Mutating an antibody Fv against an archaeal HTH domain-containing protein

Target, an HTH domain-containing protein from an Altiarchaeales archaeon: MKSELSPIDNAIVKTIKDARRPISTYKLAKETKLSWSTVNSHCYKLKSFGILDMMSKRTPFGQKKMLWSVVKRR

Starting Fv, numbered sequentially along each chain: VH: QVQLVQSGAEVKKPGASVKVSCKASGYTLTNSYIQWVRQAPGQGLEWMGEIRWSNGKAEYTENFKDRVTMTRDTSTSTVYMELSSLRSEDTAVYYCARVPSYFDPNRGNEVWGQGTLVTVSS VL: DIQMTQSPSSLSASVGDRVTITCGASENDGYYLNWYQQKPGKAPKLLIYGASNLADGVPSRFSGSGSGTDFTLTISSLQPEDFATYYCQNDFSETDTFGQGTKVEIK

Computed backbone of the complex, before any changes:
């Protein structure tokens, strides 16, 4: 039913699947060699399609960072 | 069919370094992480860090980041963990473990090495 | 880092008992929590990954549940070979942490 994913979408999803744990937008950008803003917008799009989940974690300095993972089947 | 074999026990003096090897046999390490966990006598498990096999990038817990280095040698399918500036508190059994990526169909097939006792005494 | 607190620290139970061990995370851990069994002198063995998925070769009497901050390992009918120490492990953050362990003693 969903339209086909773009090459950027596929690269992001593959990077997340290959990770051992949920991965930050920053680390995704480094791994995919894409800009942070590009990764961020595509991750939110993939979340809206039900492909990715997003959770937050506080850094040692108290800032929230967003972590991405693939949606688990229910 | 698949094993991780670690190097033998070591006895070290305070201030020295130790380098423990972890060699895979019987399978490829592609798309795997090798984590290192230690256990002091009578104590629980302590995660030290991990290295991603595909690119050699390591991540360390805050407690060890200044003293630990993890490397890999692709030609021998071996990972190394080096801990420097040893103290008596570093006396422990050191384990390596191969962990597939979370969404790998084989995630439930986690393999551990036999452990390497490192004793630090003056 | 996410702190993992196990309860109880030890317990004694009889063969056939239902045993429940809990693990509390200091932050939302999602579903990224593992359970390990360790017998004296041996390496840890993975029992449960992703809060509820049974690892290869693990008997079905072991089960895991929970999400977020509260997780449970259940042994539905304790067997003599289940005498061991059990650890939860945060698998969510960039650095993993283990709980302090729960020693299960057979009466």

All structures and binding effects described here are computer predictions, not laboratory measurements.

The first mutant is heavy p.Ser101Leu / light p.Asn53Arg. Ser101, in CDR-H3, rests against target Asp18, while Asn53, in CDR-L2, grazes target Lys72. The mutant is predicted to bind worse and has no reliable pose. Leucine may crowd its site, or arginine may repel the lysine. The starting Fv remains the working design.

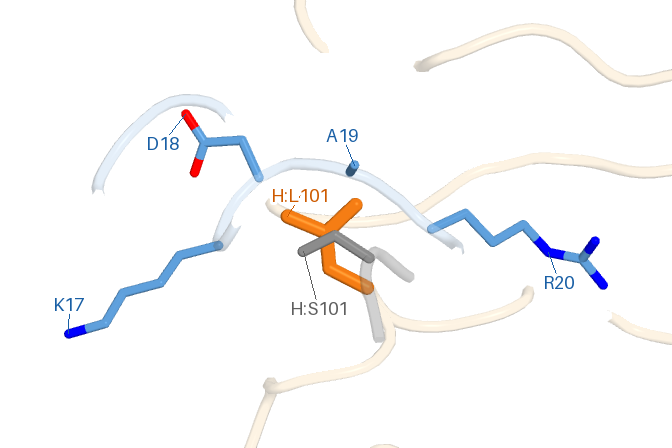
Heavy p.Ser101Leu near target Asp18 and Ala19, with the old side chain gray, the new one orange and target residues blue. In every panel, a dashed line is a polar contact in that particular model; the text goes by what most predictions agree on, which may be fewer bonds.

Light p.Tyr32Trp enlarges a CDR-L1 ring that lies against target Pro22 and Ser69. Computed binding goes up, and this becomes the working design. Tryptophan keeps both contacts and also reaches target Arg21. Its broader face probably covers the patch better, outweighing a lost salt bridge between light Asp91 and target Arg20.

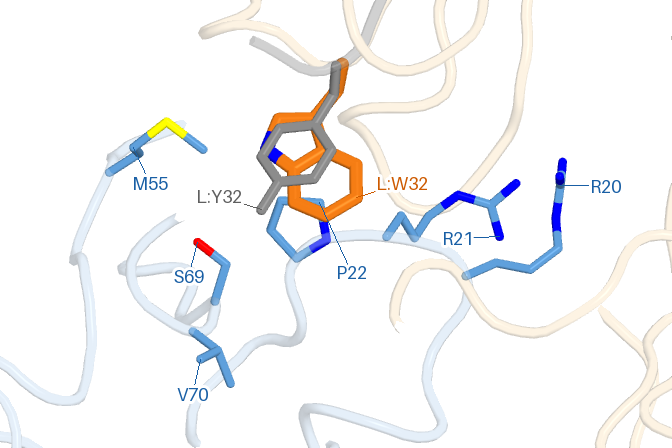
Light p.Tyr32Trp with target Arg21, Pro22 and Ser69.

Next comes heavy p.Ser101Asp / light p.Asp91Arg. Ser101 touches target Asp18, and Asp91, in CDR-L3, now only brushes target Arg20, Arg21 and Pro22. This mutant is predicted to bind far more weakly and is dropped. No dependable pose emerges, but each mutation puts a charge near a like one, so repulsion is plausible at either site.

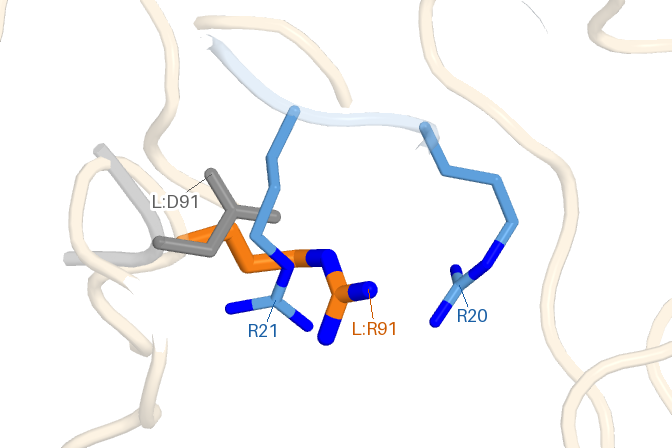
Light p.Asp91Arg with target Arg20 and Arg21.

Heavy p.Arg52Tyr / light p.Asp96Leu replaces two charged residues. Arg52, in CDR-H2, pairs with target Glu31, and Asp96, in CDR-L3, with target Arg20 and Arg21. Computed binding goes down sharply, so the working design stays. The pose is uncertain, but neither replacement can form a salt bridge, which likely matters at one or both positions.

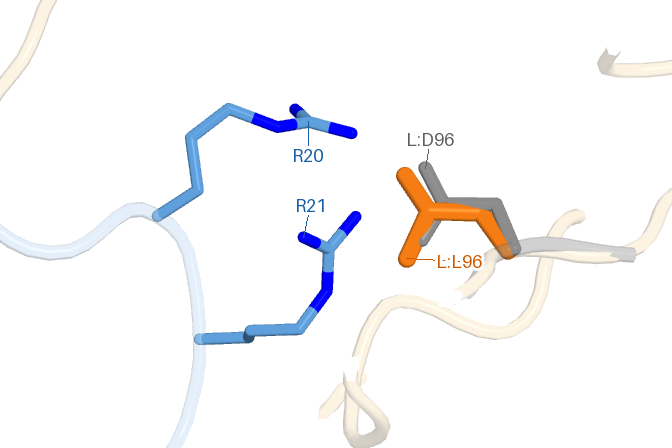
Light p.Asp96Leu overlaid on the earlier pose, beside target Arg20 and Arg21.

Heavy p.Ser101Ala / p.Phe103Tyr alters CDR-H3, where Ser101 meets target Asp18 and Phe103 lies on target Lys17 and Val70. The pair is predicted to bind more tightly and is carried forward. Both residues keep their contacts, and Tyr103 adds a hydrogen bond to the Val70 backbone. Light Asp91 now forms salt bridges with target Arg20 and Arg21, while light Glu94 loses a backbone hydrogen bond to Arg21. The tyrosine hydroxyl is an attractive explanation, although alanine may contribute too.

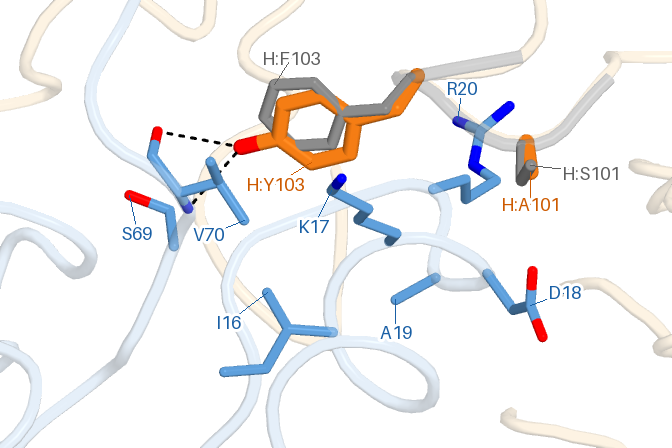
Heavy p.Ser101Ala / p.Phe103Tyr with target Lys17, Asp18 and Val70.

In heavy p.Val99Tyr / light p.Phe92Tyr, the CDR-H3 valine sits against target Arg20, and the CDR-L3 phenylalanine covers target Pro22, Met55, Lys57 and Leu67. The mutant is predicted to bind much worse and is set aside, with no trustworthy pose. Tyrosine may be too large at heavy 99, or its hydroxyl may suit the mostly nonpolar patch at light 92 poorly.

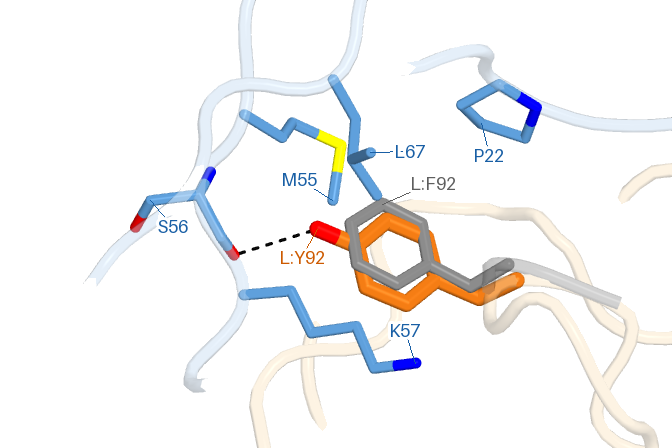
Light p.Phe92Tyr with target Pro22, Met55, Lys57 and Leu67.

Light p.Tyr31Asp swaps a CDR-L1 ring resting on target Lys72 for an acid. Computed binding hardly moves, and the working design keeps tyrosine. Asp31 forms a salt bridge with Lys72, heavy Tyr102 gains packing and a hydrogen bond there, and light Glu27 reaches target Lys57. However, light Asp91 loses its bridges to target Arg20 and Arg21, so gains and losses may cancel.

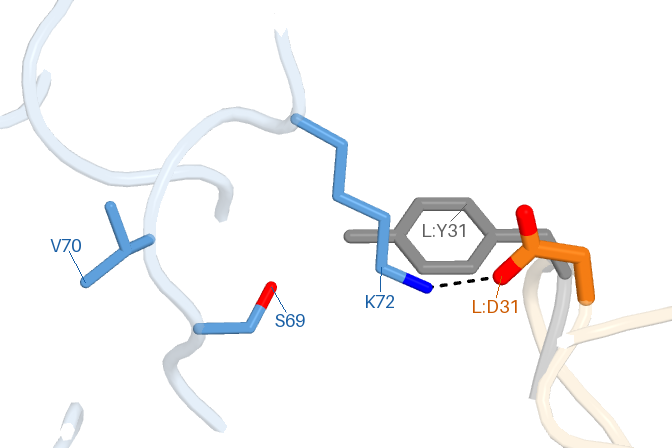
Light p.Tyr31Asp with target Ser69, Val70 and Lys72.

Light p.Gly30Asp adds a side chain where CDR-L1 skims target Met55. It is predicted to bind far worse and is not kept. There is no reliable pose to inspect. The loop may need glycine's backbone freedom, or a carboxylate may be unwelcome beside methionine.

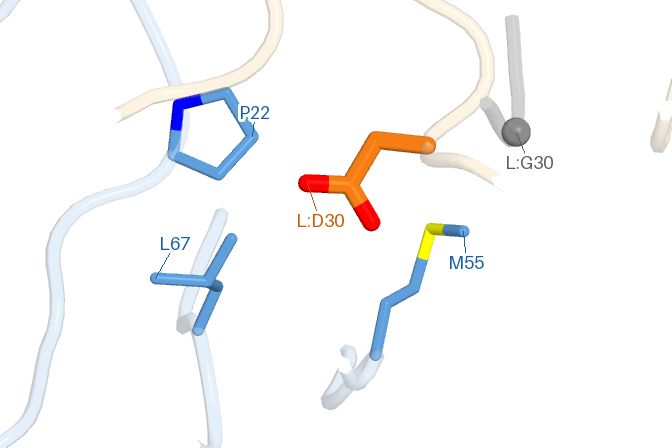
Light p.Gly30Asp overlaid on the earlier pose, near target Pro22, Met55 and Leu67.

Heavy p.Gly108Asp changes a CDR-H3 residue with no lasting target contact. Computed binding goes down steeply, and glycine stays. The mutant's pose is unresolved and contacts offer no explanation, though this glycine may help shape the loop.

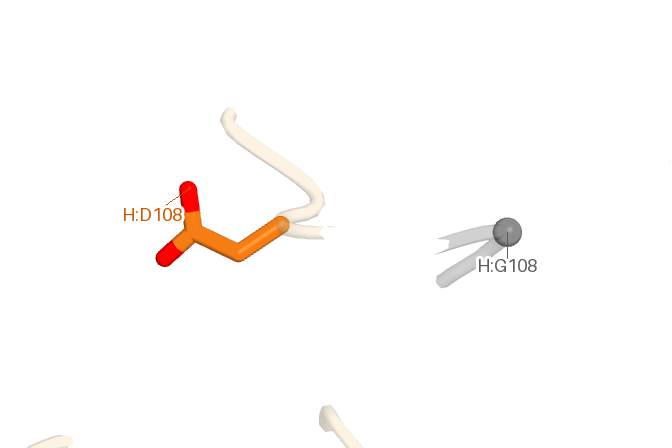
Heavy p.Gly108Asp overlaid on the earlier pose, with no target residue close enough to draw.

Heavy p.Tyr33Trp / light p.Asp91Asn follows. Tyr33, in CDR-H1, lies on target Ala19 and Arg20 and hydrogen-bonds to the backbone of target Asp18, while Asp91 pairs with target Arg20 and Arg21. The mutant is predicted to bind about equally well and is not adopted. Trp33 keeps the packing without the hydrogen bond, Asn91 makes only glancing contact, and heavy Glu59 loses its bridge to target Lys27. These contacts do not explain the tie, but it suggests the charge at light 91 is dispensable.

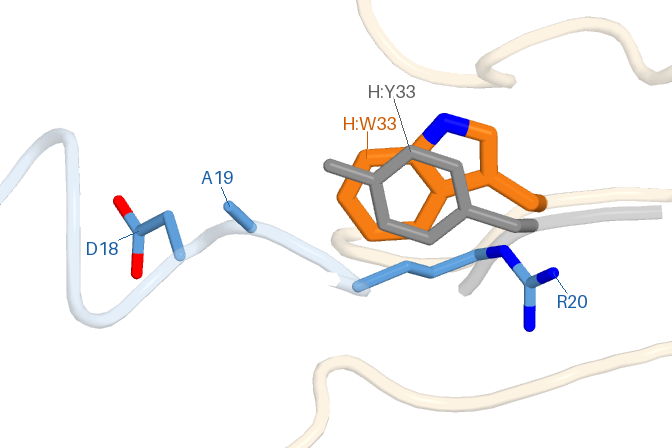
Heavy p.Tyr33Trp with target Asp18, Ala19 and Arg20.

Heavy p.Asn106Lys / light p.Asp91Phe combines a CDR-H3 position lacking steady target contact with that same aspartate, still paired with target Arg20 and Arg21. It is predicted to bind better and becomes the working design. Lys106 also makes no steady contact, while Phe91 packs against both arginines. An aromatic face can suit arginine's flat, charged group, and heavy Glu50 and light Asp96 still supply countercharges. That may explain the gain, but an indirect effect of Lys106 cannot be excluded.

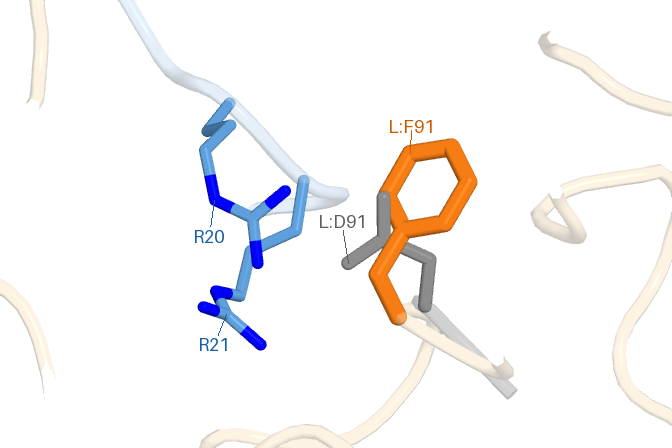
Light p.Asp91Phe with target Arg20 and Arg21.

Light p.Gly30Asp / p.Trp32Tyr changes the glycine near target Met55 and the ring on target Arg21, Pro22 and Ser69. Computed binding goes down a long way, and both mutations are discarded. Asp30 finds no steady partner, Tyr32 misses Ser69, and light Phe91 trades packing on Arg21 for a backbone hydrogen bond. Earlier single mutations favored both Gly30 and Trp32, so both changes probably cost something.

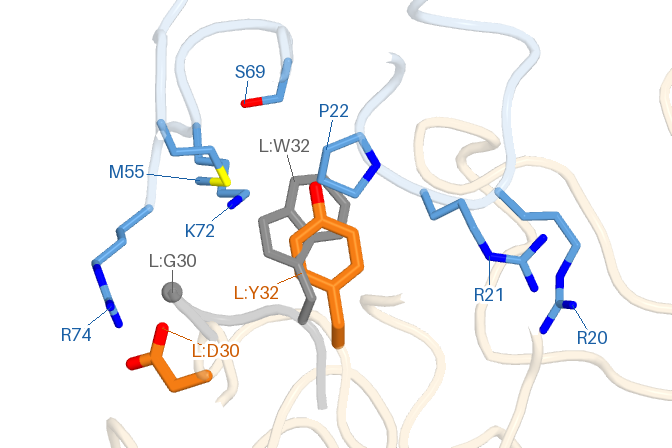
Light p.Gly30Asp / p.Trp32Tyr with target Arg21, Pro22, Met55 and Ser69.

Heavy p.Asp104Ser / light p.Gly30Asp involves a CDR-H3 aspartate without steady target contact and the glycine that skims target Met55. The mutant is predicted to bind much more weakly, leaving the working design unchanged. Neither new residue holds on to the target, and light Phe91 slips off target Arg21. Asp30 could account for the drop, so little is learned about Ser104.

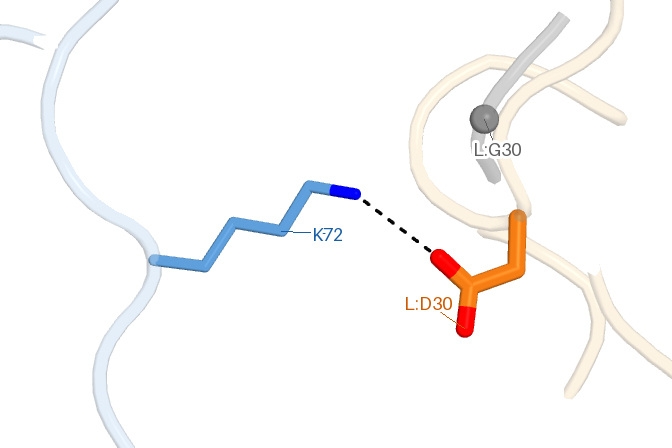
Light p.Gly30Asp near target Lys72, with the earlier binder overlaid on the new pose.

Light p.Gly30Asp / p.Thr95Val pairs that glycine mutation with one in CDR-L3, where threonine brushes target Arg21. Computed binding goes down heavily, and the mutant is dropped. Val95 remains marginal and Asp30 has no steady contact. Heavy Tyr102 and light Tyr31 gain hydrogen bonds to target Lys72, but light Phe91 again loses its packing on Arg21. The recurring pattern points toward Asp30 disturbing the fit.

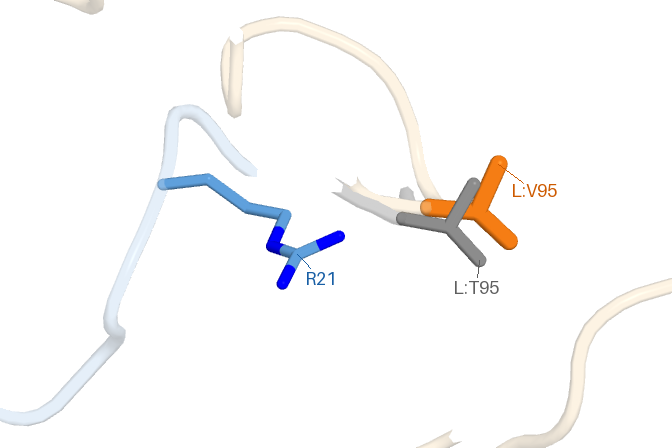
Light p.Thr95Val with target Arg21.

Light p.Trp32Glu / p.Gln89Asp introduces two acids. Trp32 covers target Arg21, Pro22 and Ser69, whereas Gln89, in CDR-L3, has no steady target contact. The mutant is predicted to bind far worse and is not retained. Glu32 leaves that patch for a salt bridge with target Lys72, and Asp89 finds no target partner. Despite some new contacts elsewhere, light Tyr31 loses its packing on Lys72 and light Phe91 its packing on target Arg20. The salt bridge probably cannot replace the aromatic surface, though Asp89 may also hurt.

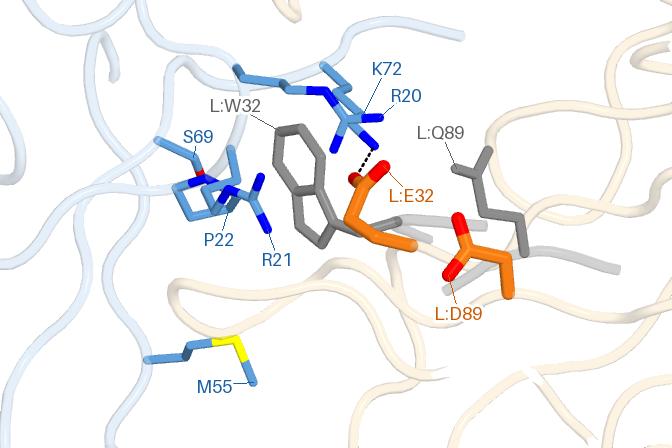
Light p.Trp32Glu / p.Gln89Asp with target Arg21, Pro22, Ser69 and Lys72.

The best design overall carries heavy p.Ser101Ala / p.Phe103Tyr / p.Asn106Lys and light p.Tyr32Trp / p.Asp91Phe. It is predicted to bind far better than the starting Fv, with moderate confidence in the modelled interface.

Final sequence: VH: QVQLVQSGAEVKKPGASVKVSCKASGYTLTNSYIQWVRQAPGQGLEWMGEIRWSNGKAEYTENFKDRVTMTRDTSTSTVYMELSSLRSEDTAVYYCARVPAYYDPKRGNEVWGQGTLVTVSS VL: DIQMTQSPSSLSASVGDRVTITCGASENDGYWLNWYQQKPGKAPKLLIYGASNLADGVPSRFSGSGSGTDFTLTISSLQPEDFATYYCQNFFSETDTFGQGTKVEIK

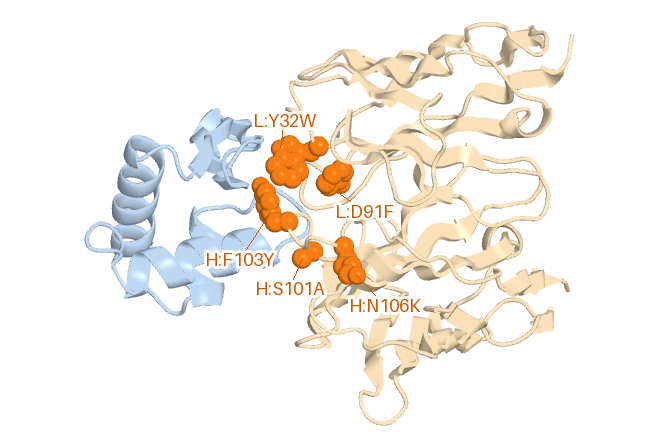
The final complex, with the target pale blue, the binder pale orange and side chains that differ from the start as orange spheres.

For this target, the predictions favor surrounding its Arg20, Arg21 and Pro22 loop with both acids and rings. Heavy Glu50 and light Asp96 pair with the arginines, while heavy Tyr33, Val99 and Tyr102 and light Trp32 and Phe91 pack around the loop. Tryptophan at light 32 is the only gain isolated by a single mutation.

Around that center, the favored design has a small residue at heavy 101 beside target Asp18, tyrosine at heavy 103 reaching the backbone of target Val70, and a nonpolar ring at light 92 over target Pro22, Met55 and Leu67. Further salt bridges join heavy Arg52 to target Asp18 and Glu31, heavy Glu59 to target Lys27, and light Glu94 to target Lys65.

The predictions argue most directly against aspartate in place of glycine at light 30 or heavy 108. Paired mutations also caution against like charges facing each other, extra bulk at heavy 99 or 101, and removing the charges at heavy 52 and light 96. Although the site is rich in basic residues, no mutant that adds an acid improves computed binding.